Engineer: The target is a YCII-related domain-containing protein from Tumebacillus: MSQQSAYLYLLSPSRPDLAETSTPEEQSIIGEHFAYLQQLLAEDKLVLAGRTMDFDPIGLCIFYADSPEQAQEIANNDPAVVKGVMTVTVRPYGIALLKGRD

The starting nanobody, numbered sequentially along its chain, is: QVKLEESGGGLVQAGGSLRLSCAASGSTFGIYSMGWFRQAPGKEREFVADIFWSGGSTYYADSVKGRFTIYRDNYKNTVYLQMNSLKPEDTAVYYCNARSAFSWYDYWGQGTQVTVSS

The two are predicted to dock like this:
């Protein structure tokens, strides 16, 4: 088992009104995005995923990867990023406290 | 998937009252907020009221404050809009809206017509 480091995965909509005015095509791509995150969770890589619920939403995920290069590849392979519905930034992240951890 | 069904619209005289209902069905456990928007002929759709599912905090457009009250029944996954002191300017199609933590896109009902006659 490789040494795990955590990364911050920030998603922004490619257009400001996405949530309110999404098209059926955009909704389908967002569904693929959710399935992609579920796969990361099943692979035991995803620590959490969510989004802000205000009127200017951003998505936030914390996940493990073996290297910064792998972390960037995981983010760039997200269907929402590949198909241009969202943009992503990846940064190294230190988990200091996590509920349910000793 | 969340489906939204509105009811309670109709014709009312100015100064009158109506209560709109919106029932959510499907994958509803992730609902974060529900609310109402409206669209009058020839105008942009505008926010009316919103209620957060946890804690029950409410928000209103200035044009309806003091006249409209949003509230919910968590057991039935239903939100209500009590509309009092109705004005002809309140005439619009009213749309139910829901936001869920599990989706980046909003859910919308089909709309219910409210017509306020002078």
């Amino acid at each position: 088992m490789s040494q795990q480091s955590a990364y911050l995965y920030l998603l922004s909509p490619s257009r400001p009104d996405l949530a309110e005015t999404s098209t059926p095509e955009e909704q389908s791509i967002i569904g693929e995005h959710f399935a992609y995150l579920q796969q990361l969770l099943a692979e035991d890589k995803l620590v959490l995923a969510g989004r802000t619920m205000d009127f200017d939403p951003i998505g936030l995920c914390i996940f493990y990867a073996d290297s910064p290069e792998q972390a960037q590849e995981i983010a760039n392979n997200d269907p929402a990023v590949v198909k241009g519905v969202m943009t992503v930034t990846v940064r190294p992240y230190g988990i200091a406290l996590l509920k349910g951890r000793d | 998937q969340v489906k939204l069904e509105e009811s309670g619209g109709g014709l009312v005289q100015a100064g009158g009252s109506l209560r709109l209902s919106c029932a959510a069905s499907g994958s509803t456990f992730g609902i974060y907020s529900m609310g109402w928007f409206r669209q009058a002929p020839g105008k942009e759709r505008e926010f009316v009221a919103d209620i957060f599912w946890s804690g029950g905090s409410t928000y209103y457009a200035d044009s309806v404050k003091g006249r409209f009250t949003i509230y919910r029944d968590n057991y039935k996954n239903t939100v209500y809009l009590q509309m009092n002191s109705l004005k002809p300017e309140d005439t619009a199609v009213y749309y139910c809206n829901a936001r869920s933590a599990f989706s980046w896109y909003d859910y919308w009902g089909q709309g219910t017509q409210v017509t306020v006659s002078s």

Analyst: Every structure and outcome here is predicted, not measured.

Engineer: I'm tempted to drop the binder mutant with Ala101 to Pro and Trp104 to Phe. Would I miss a better binder?

Analyst: Yes, keep it; predicted binding is far better, making it the current lead. Both swaps sit in CDR3. Pro101 rests against target Met53, which alanine only grazed. Phe104 stays in the largely hydrophobic target pocket of Pro13, Ile30, Arg51, Pro57, Ile58 and Met86, trading Leu11 and Gly59 for Leu18 and a backbone hydrogen bond to Arg51. The smaller ring may seat better and proline may stiffen the loop, but their contributions aren't separated.

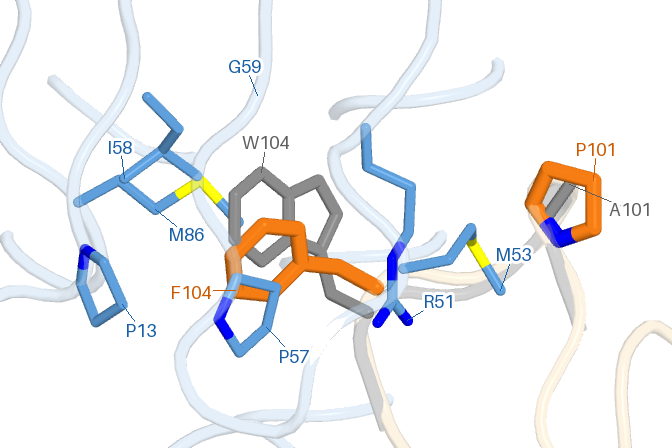
Trp104 to Phe and Ala101 to Pro, with old side chains gray, new ones orange, and target residues including Pro13, Arg51, Met53 and Met86 blue. Dashes in these pictures mark polar contacts in a single prediction; a bond that most other predictions lack is treated as absent in the text.

Engineer: Can you tell me whether Phe104 to Trp with Tyr105 to Phe damages the interface?

Analyst: Yes, predicted binding suffers badly. Trp104 regains target Leu11 and Gly59 but stops packing against Leu18 and Arg51. Next door, Phe105 keeps target Gln27 and Ile30 and adds Ala19 and Ser22, while binder Asp106 loses its packing against Ala19 and Glu20. The new contacts may come at the cost of how the loop sits.

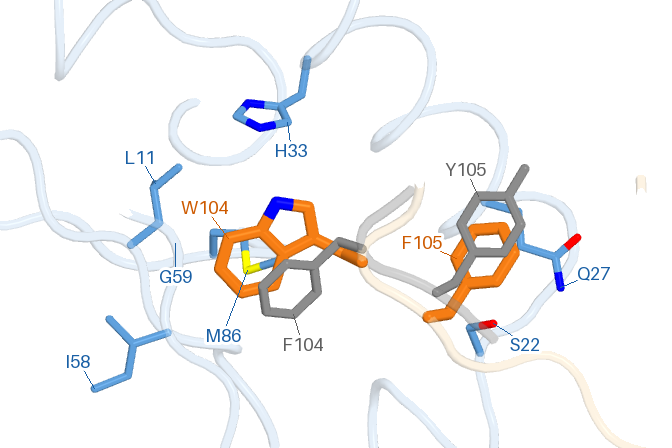
Phe104 to Trp and Tyr105 to Phe, with target residues including Leu11, Ser22, Gln27 and Met86.

Engineer: If Phe52 to Glu and Asp106 to Trp went into the binder, would the complex be more or less stable?

Analyst: More stable, as modelled, so both join the current lead. Position 52, in CDR2, has no lasting target contact either way. In CDR3, Trp106 keeps aspartate's backbone hydrogen bond to target Ala19 and its packing against Ala19 and Glu20, and also reaches Phe55. The binder's framework residues Phe37 and Phe47 now meet Phe55 too. This aromatic cluster plausibly explains the gain, though Glu52 could contribute indirectly.

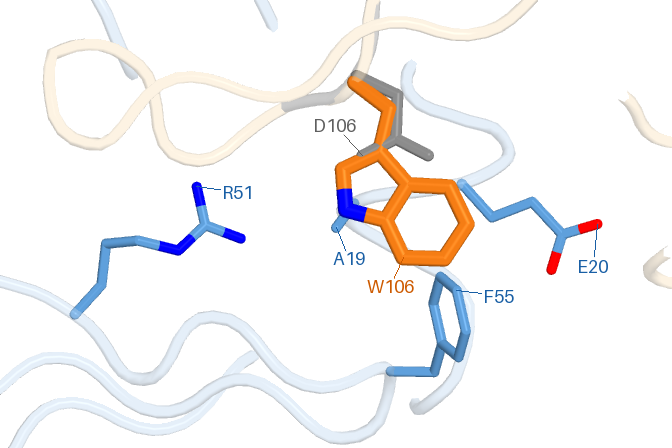
Asp106 to Trp beside target Ala19, Glu20, Arg51 and Phe55.

Engineer: Would Gly30 to Ser with Ser103 to Thr hurt the binder's grip?

Analyst: No, it is expected to improve it, and both swaps are carried forward. Binder position 30, in CDR1, makes no steady contact before or after. Thr103, in CDR3, forms the same backbone hydrogen bond to target Arg51 as serine. The contacts don't explain this gain.

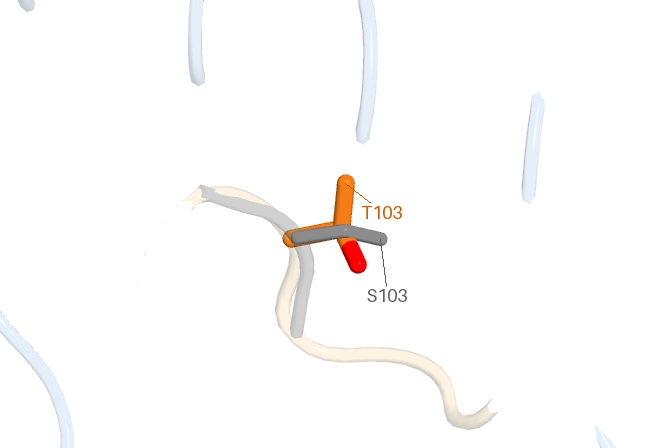
Ser103 to Thr, with no target residue close enough to be drawn.

Engineer: Relative to the current lead, is the mutant with Pro101 to Ala and Thr103 to Pro tighter or looser?

Analyst: Looser, by prediction. Ala101 only brushes target Arg51 and Met53, giving up proline's close fit against Met53. Pro103 retains the backbone bond to Arg51, presumably through its carbonyl, since proline has no amide hydrogen. Lost packing or a newly constrained backbone could be responsible.

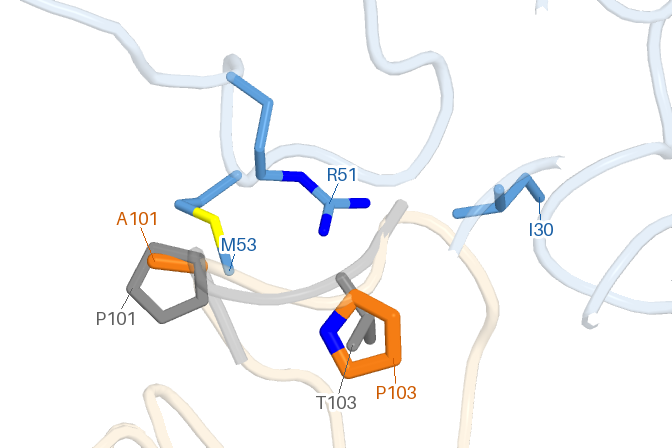
Thr103 to Pro and Pro101 to Ala near target Ile30, Arg51 and Met53.

Engineer: Does Tyr32 to Phe with Ser100 to Gly make the binder stick better?

Analyst: No, computed binding is far worse. Tyr32, in CDR1, lies against target Met53, whereas Phe32 has no steady contact. Gly100, in CDR3, keeps the backbone bond to target Arg51. However, binder Arg99 loses its hydrogen bond to Met53, Pro101 comes off that same residue, and binder Trp108 stops packing against target Glu20. Removing the tyrosine hydroxyl and adding a flexible glycine may loosen this whole patch.

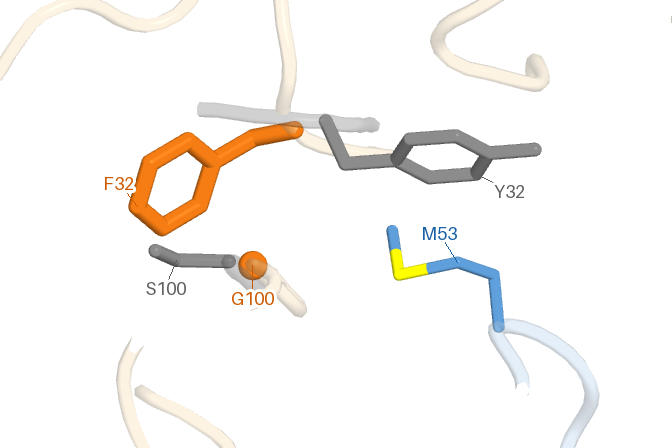
Ser100 to Gly and Tyr32 to Phe beside target Met53.

Engineer: I'm tempted to drop Ser100 to Arg with Tyr105 to Trp. Would that mean missing a better binder?

Analyst: No, drop it; predicted binding declines. Arg100 loses the backbone bond to target Arg51 and only skims Arg51 and Met53. A long, positive side chain may be awkward beside another arginine. Trp105 meets target Gln27 and Ile30 just as tyrosine does, so its extra bulk finds no new partner.

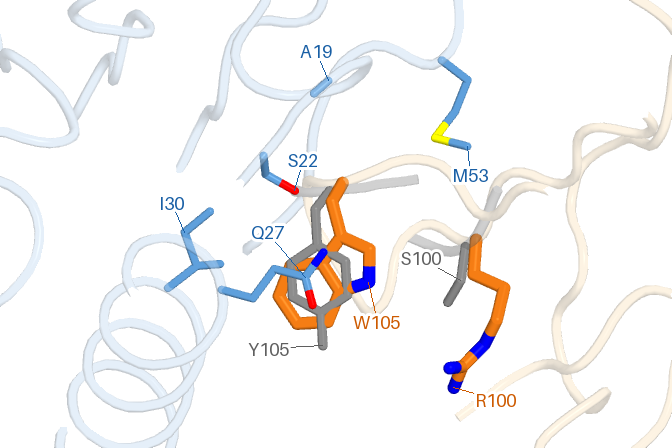
Tyr105 to Trp and Ser100 to Arg, with target Ala19, Ser22, Gln27, Ile30 and Met53.

Engineer: Can you tell me whether Phe102 to Ala with Phe104 to Trp damages the interface?

Analyst: Yes, binding is expected to suffer. Ala102, in CDR3, actually settles against target Phe34, which Phe102 hardly reaches in the current lead. Trp104 picks up packing with target Arg51 and Gly59 but loses Leu18, Ala19 and its backbone bond to Arg51. That suggests trouble in the pocket, without clearing Ala102.

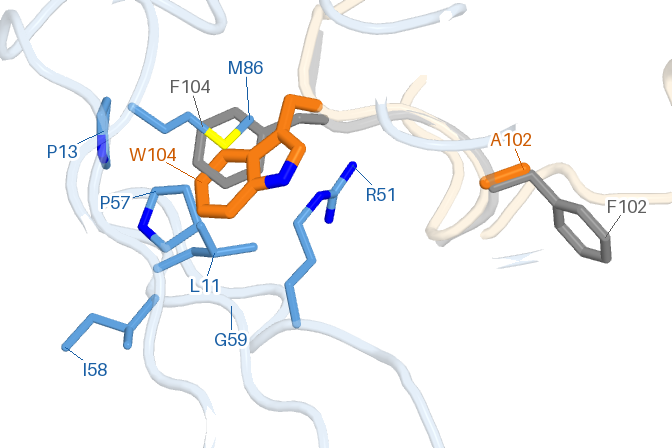
Phe104 to Trp and Phe102 to Ala, with target residues including Pro13, Arg51, Gly59 and Met86.

Engineer: With Phe102 to Tyr and Phe104 to Pro, would the complex be more or less stable?

Analyst: Much less stable in the prediction. Tyr102 contacts target Phe34, but Pro104 reaches only Ile30, Arg51 and Met86, probably leaving much of the pocket empty. Binder positions 100 and 104 both lose their backbone bonds to Arg51. A new one from Pro101, and contact between Tyr105 and target Ser22, apparently cannot compensate.

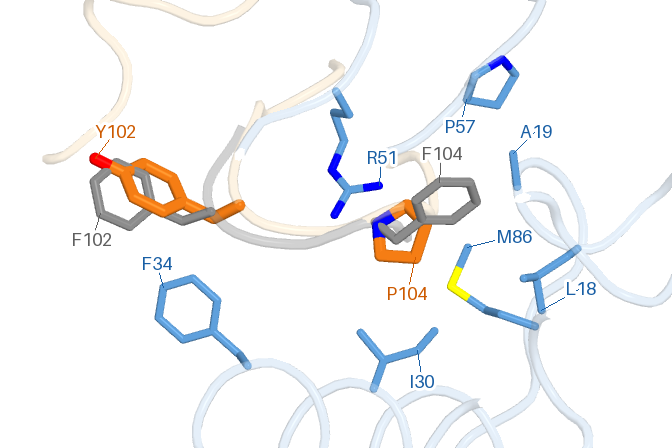
Phe104 to Pro and Phe102 to Tyr, with target residues including Ile30, Phe34, Arg51 and Met86.

Engineer: Would Tyr32 to Gly with Trp106 to Glu hurt the binder's grip?

Analyst: Yes, modelled binding weakens sharply. Without a side chain, Gly32 scarcely meets target Met53. Glu106 holds on to target Ala19 and Glu20 but loses Phe55, and an acid beside Glu20 may be repelled. Binder Phe104 also loses target Leu18 and Ala19, and packs against Arg51 instead of hydrogen bonding to it.

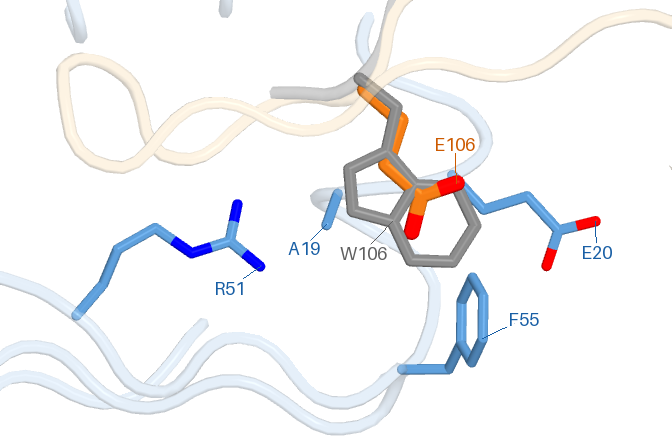
Trp106 to Glu beside target Ala19, Glu20, Arg51 and Phe55.

Engineer: Against the current lead, is Tyr32 to Ala with Pro101 to Ile a tighter or looser binder?

Analyst: Looser, as computed. Both original residues press against target Met53. Ala32 barely reaches it, and Ile101 makes only a glancing contact with target Arg51. Isoleucine is hydrophobic enough to suit methionine, so shape may matter more here than greasiness alone.

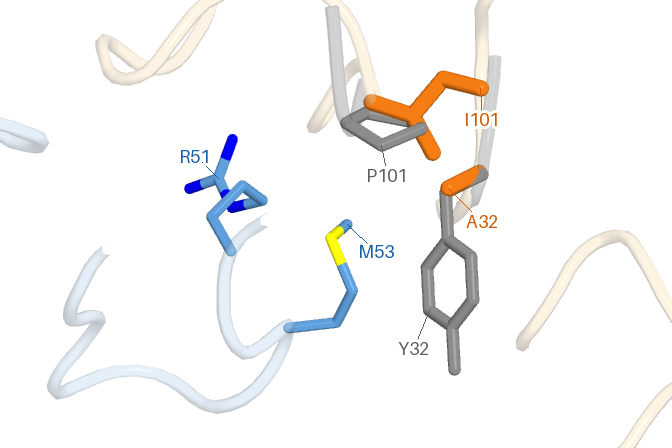
Pro101 to Ile and Tyr32 to Ala near target Arg51 and Met53.

Engineer: Does Ser100 to Val with Trp106 to Glu make the binder stick better?

Analyst: No, predicted binding is much worse. The mutant cannot be placed reliably on the target, so its contacts are unknown. In the current lead, Ser100 bonds to target Arg51 and Trp106 covers Ala19, Glu20 and Phe55. A branched side chain and an added acid might disturb both sites, but that is conjecture.

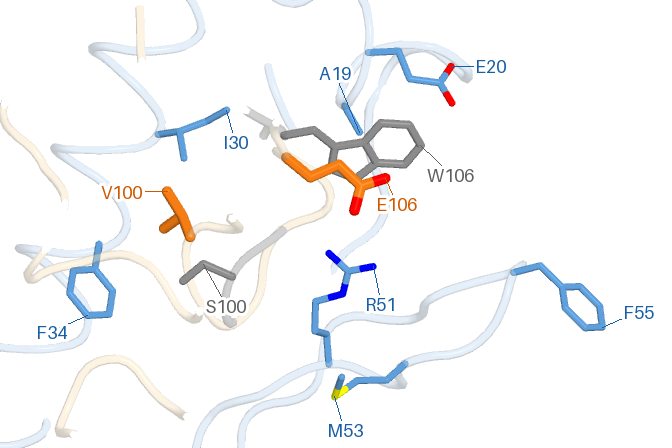
Trp106 to Glu and Ser100 to Val, with target residues including Ala19, Glu20, Arg51 and Phe55.

Engineer: If I drop Thr103 to Ser with Phe104 to Trp from the panel, do I miss a better binder?

Analyst: No, binding is predicted to decline. Ser103 preserves its backbone bond to target Arg51. Trp104 loses its own, along with target Leu18 and Ala19, while adding packing against Arg51 and Gly59. Every design with Trp104 lacks its contact with Leu18, which suggests the larger ring sits differently in the pocket.

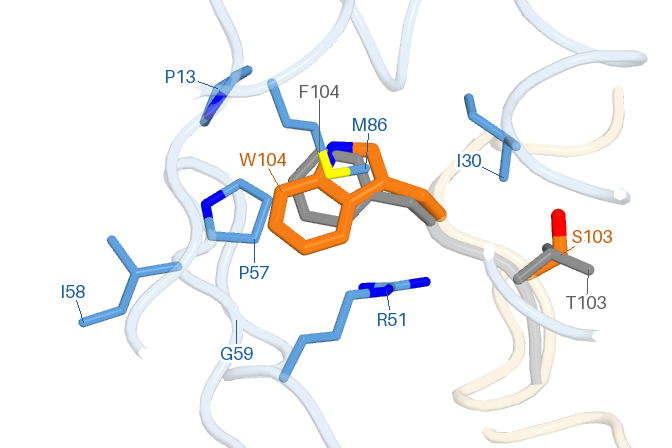
Phe104 to Trp and Thr103 to Ser, with target residues including Pro13, Ile30, Arg51 and Gly59.

Engineer: Would Tyr32 to Trp with Arg99 to Val damage the interface?

Analyst: Yes, expected binding suffers greatly. Trp32 still lies against target Met53. Val99, in CDR3, loses arginine's hydrogen bond to the Met53 backbone and its packing against target Phe55, merely grazing Arg51 and Met53. Binder Phe37 and Phe47 also leave Phe55, and Phe104 trades target Leu18 for Arg51 and Gly59. Valine probably lacks the reach and hydrogen-bond donors needed here, though Trp32 may share the blame.

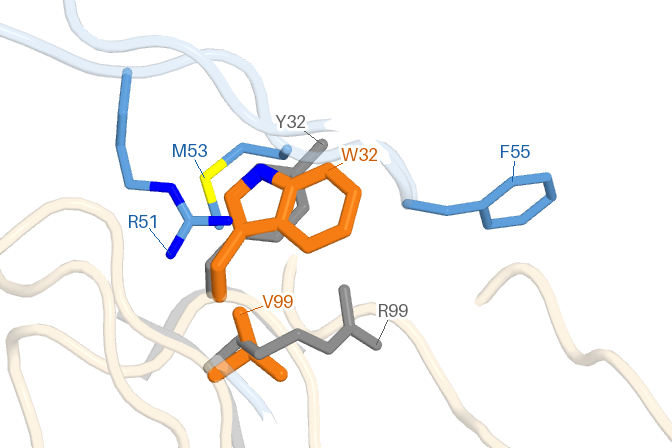
Arg99 to Val and Tyr32 to Trp beside target Arg51, Met53 and Phe55.

Engineer: If Tyr105 to Phe and Trp106 to Asp went in, would the complex be more or less stable?

Analyst: Less stable, as modelled. Phe105 retains target Gln27 and Ile30. Asp106 keeps target Ala19 but loses Glu20 and Phe55. Binder Ser100 and Phe104 lose their backbone bonds to target Arg51, with Phe104 now packing against it instead of Ala19. Binder Arg99 also ends up near Arg51, positive against positive. Removing the large ring may let the loop shift.

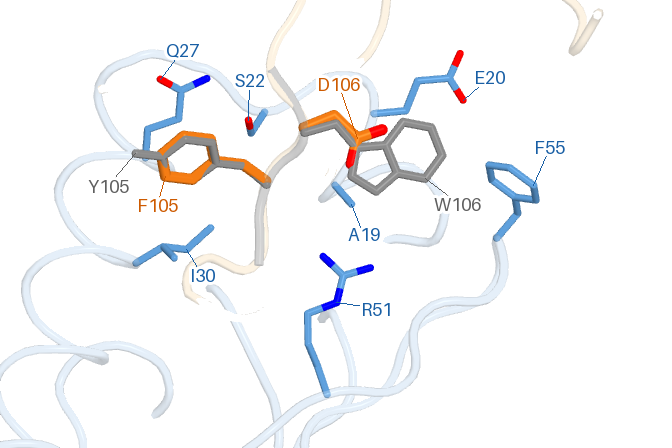
Tyr105 to Phe and Trp106 to Asp, with target residues including Ala19, Glu20, Gln27 and Phe55.

Engineer: Would Arg99 to Trp with Ser100 to Arg hurt the binder's grip?

Analyst: Yes, predicted binding weakens severely. No dependable pose emerges, so there are no new contacts to explain it. Arg99 and Ser100 normally hydrogen bond to target Met53 and Arg51 respectively, and two bulky replacements may not fit that arrangement.

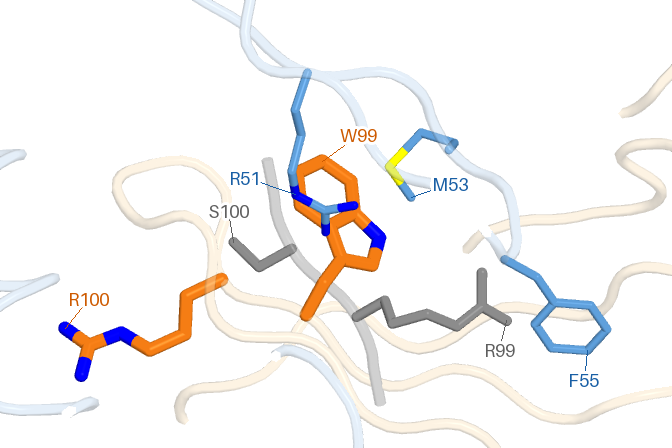
Arg99 to Trp and Ser100 to Arg near target Arg51, Met53 and Phe55.

Engineer: Which design comes out best overall?

Analyst: The one carrying Gly30 to Ser, Phe52 to Glu, Ala101 to Pro, Ser103 to Thr, Trp104 to Phe and Asp106 to Trp. It is predicted to bind far better than the start, with a confidently modelled interface: QVKLEESGGGLVQAGGSLRLSCAASGSTFSIYSMGWFRQAPGKEREFVADIEWSGGSTYYADSVKGRFTIYRDNYKNTVYLQMNSLKPEDTAVYYCNARSPFTFYWYWGQGTQVTVSS

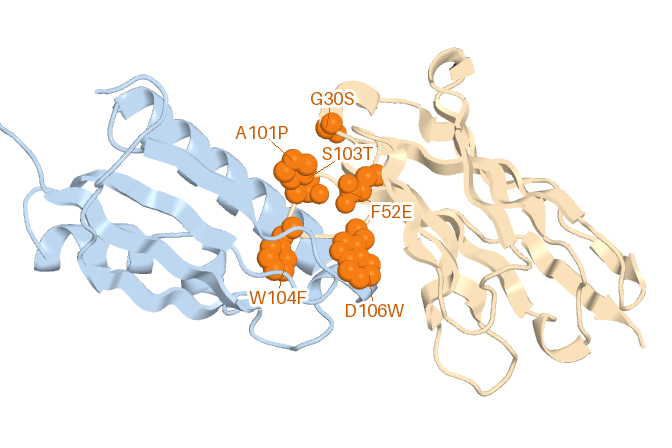
The whole final complex, with the target pale blue, the binder pale orange, and side chains that differ from the start as orange spheres.

Engineer: So what does this target want from a binder?

Analyst: The predictions favor an interface carried by CDR3, with aromatics sized to their sites. Phe104 suits the hydrophobic pocket, Tyr105 covers target Gln27 and Ile30, and Trp106 spans target Ala19, Glu20 and Phe55. The framework assists: Phe37 and Phe47 meet Phe55, while Arg45 forms a salt bridge with Glu20 and Trp108 bonds to its backbone.

Around target Met53, they favor Tyr32, a compact Pro101 and the long, hydrogen-bonding Arg99. Target Arg51 is held by the binder's backbone at Ser100, Thr103 and Phe104, so loop shape probably matters as much as side-chain chemistry.

They disfavor tryptophan or proline at binder position 104, acids at 106, and replacing Tyr32, Arg99, Ser100 or Pro101. Because the swaps come in pairs, each single-position preference is an inference, firmest where it recurs with different partners.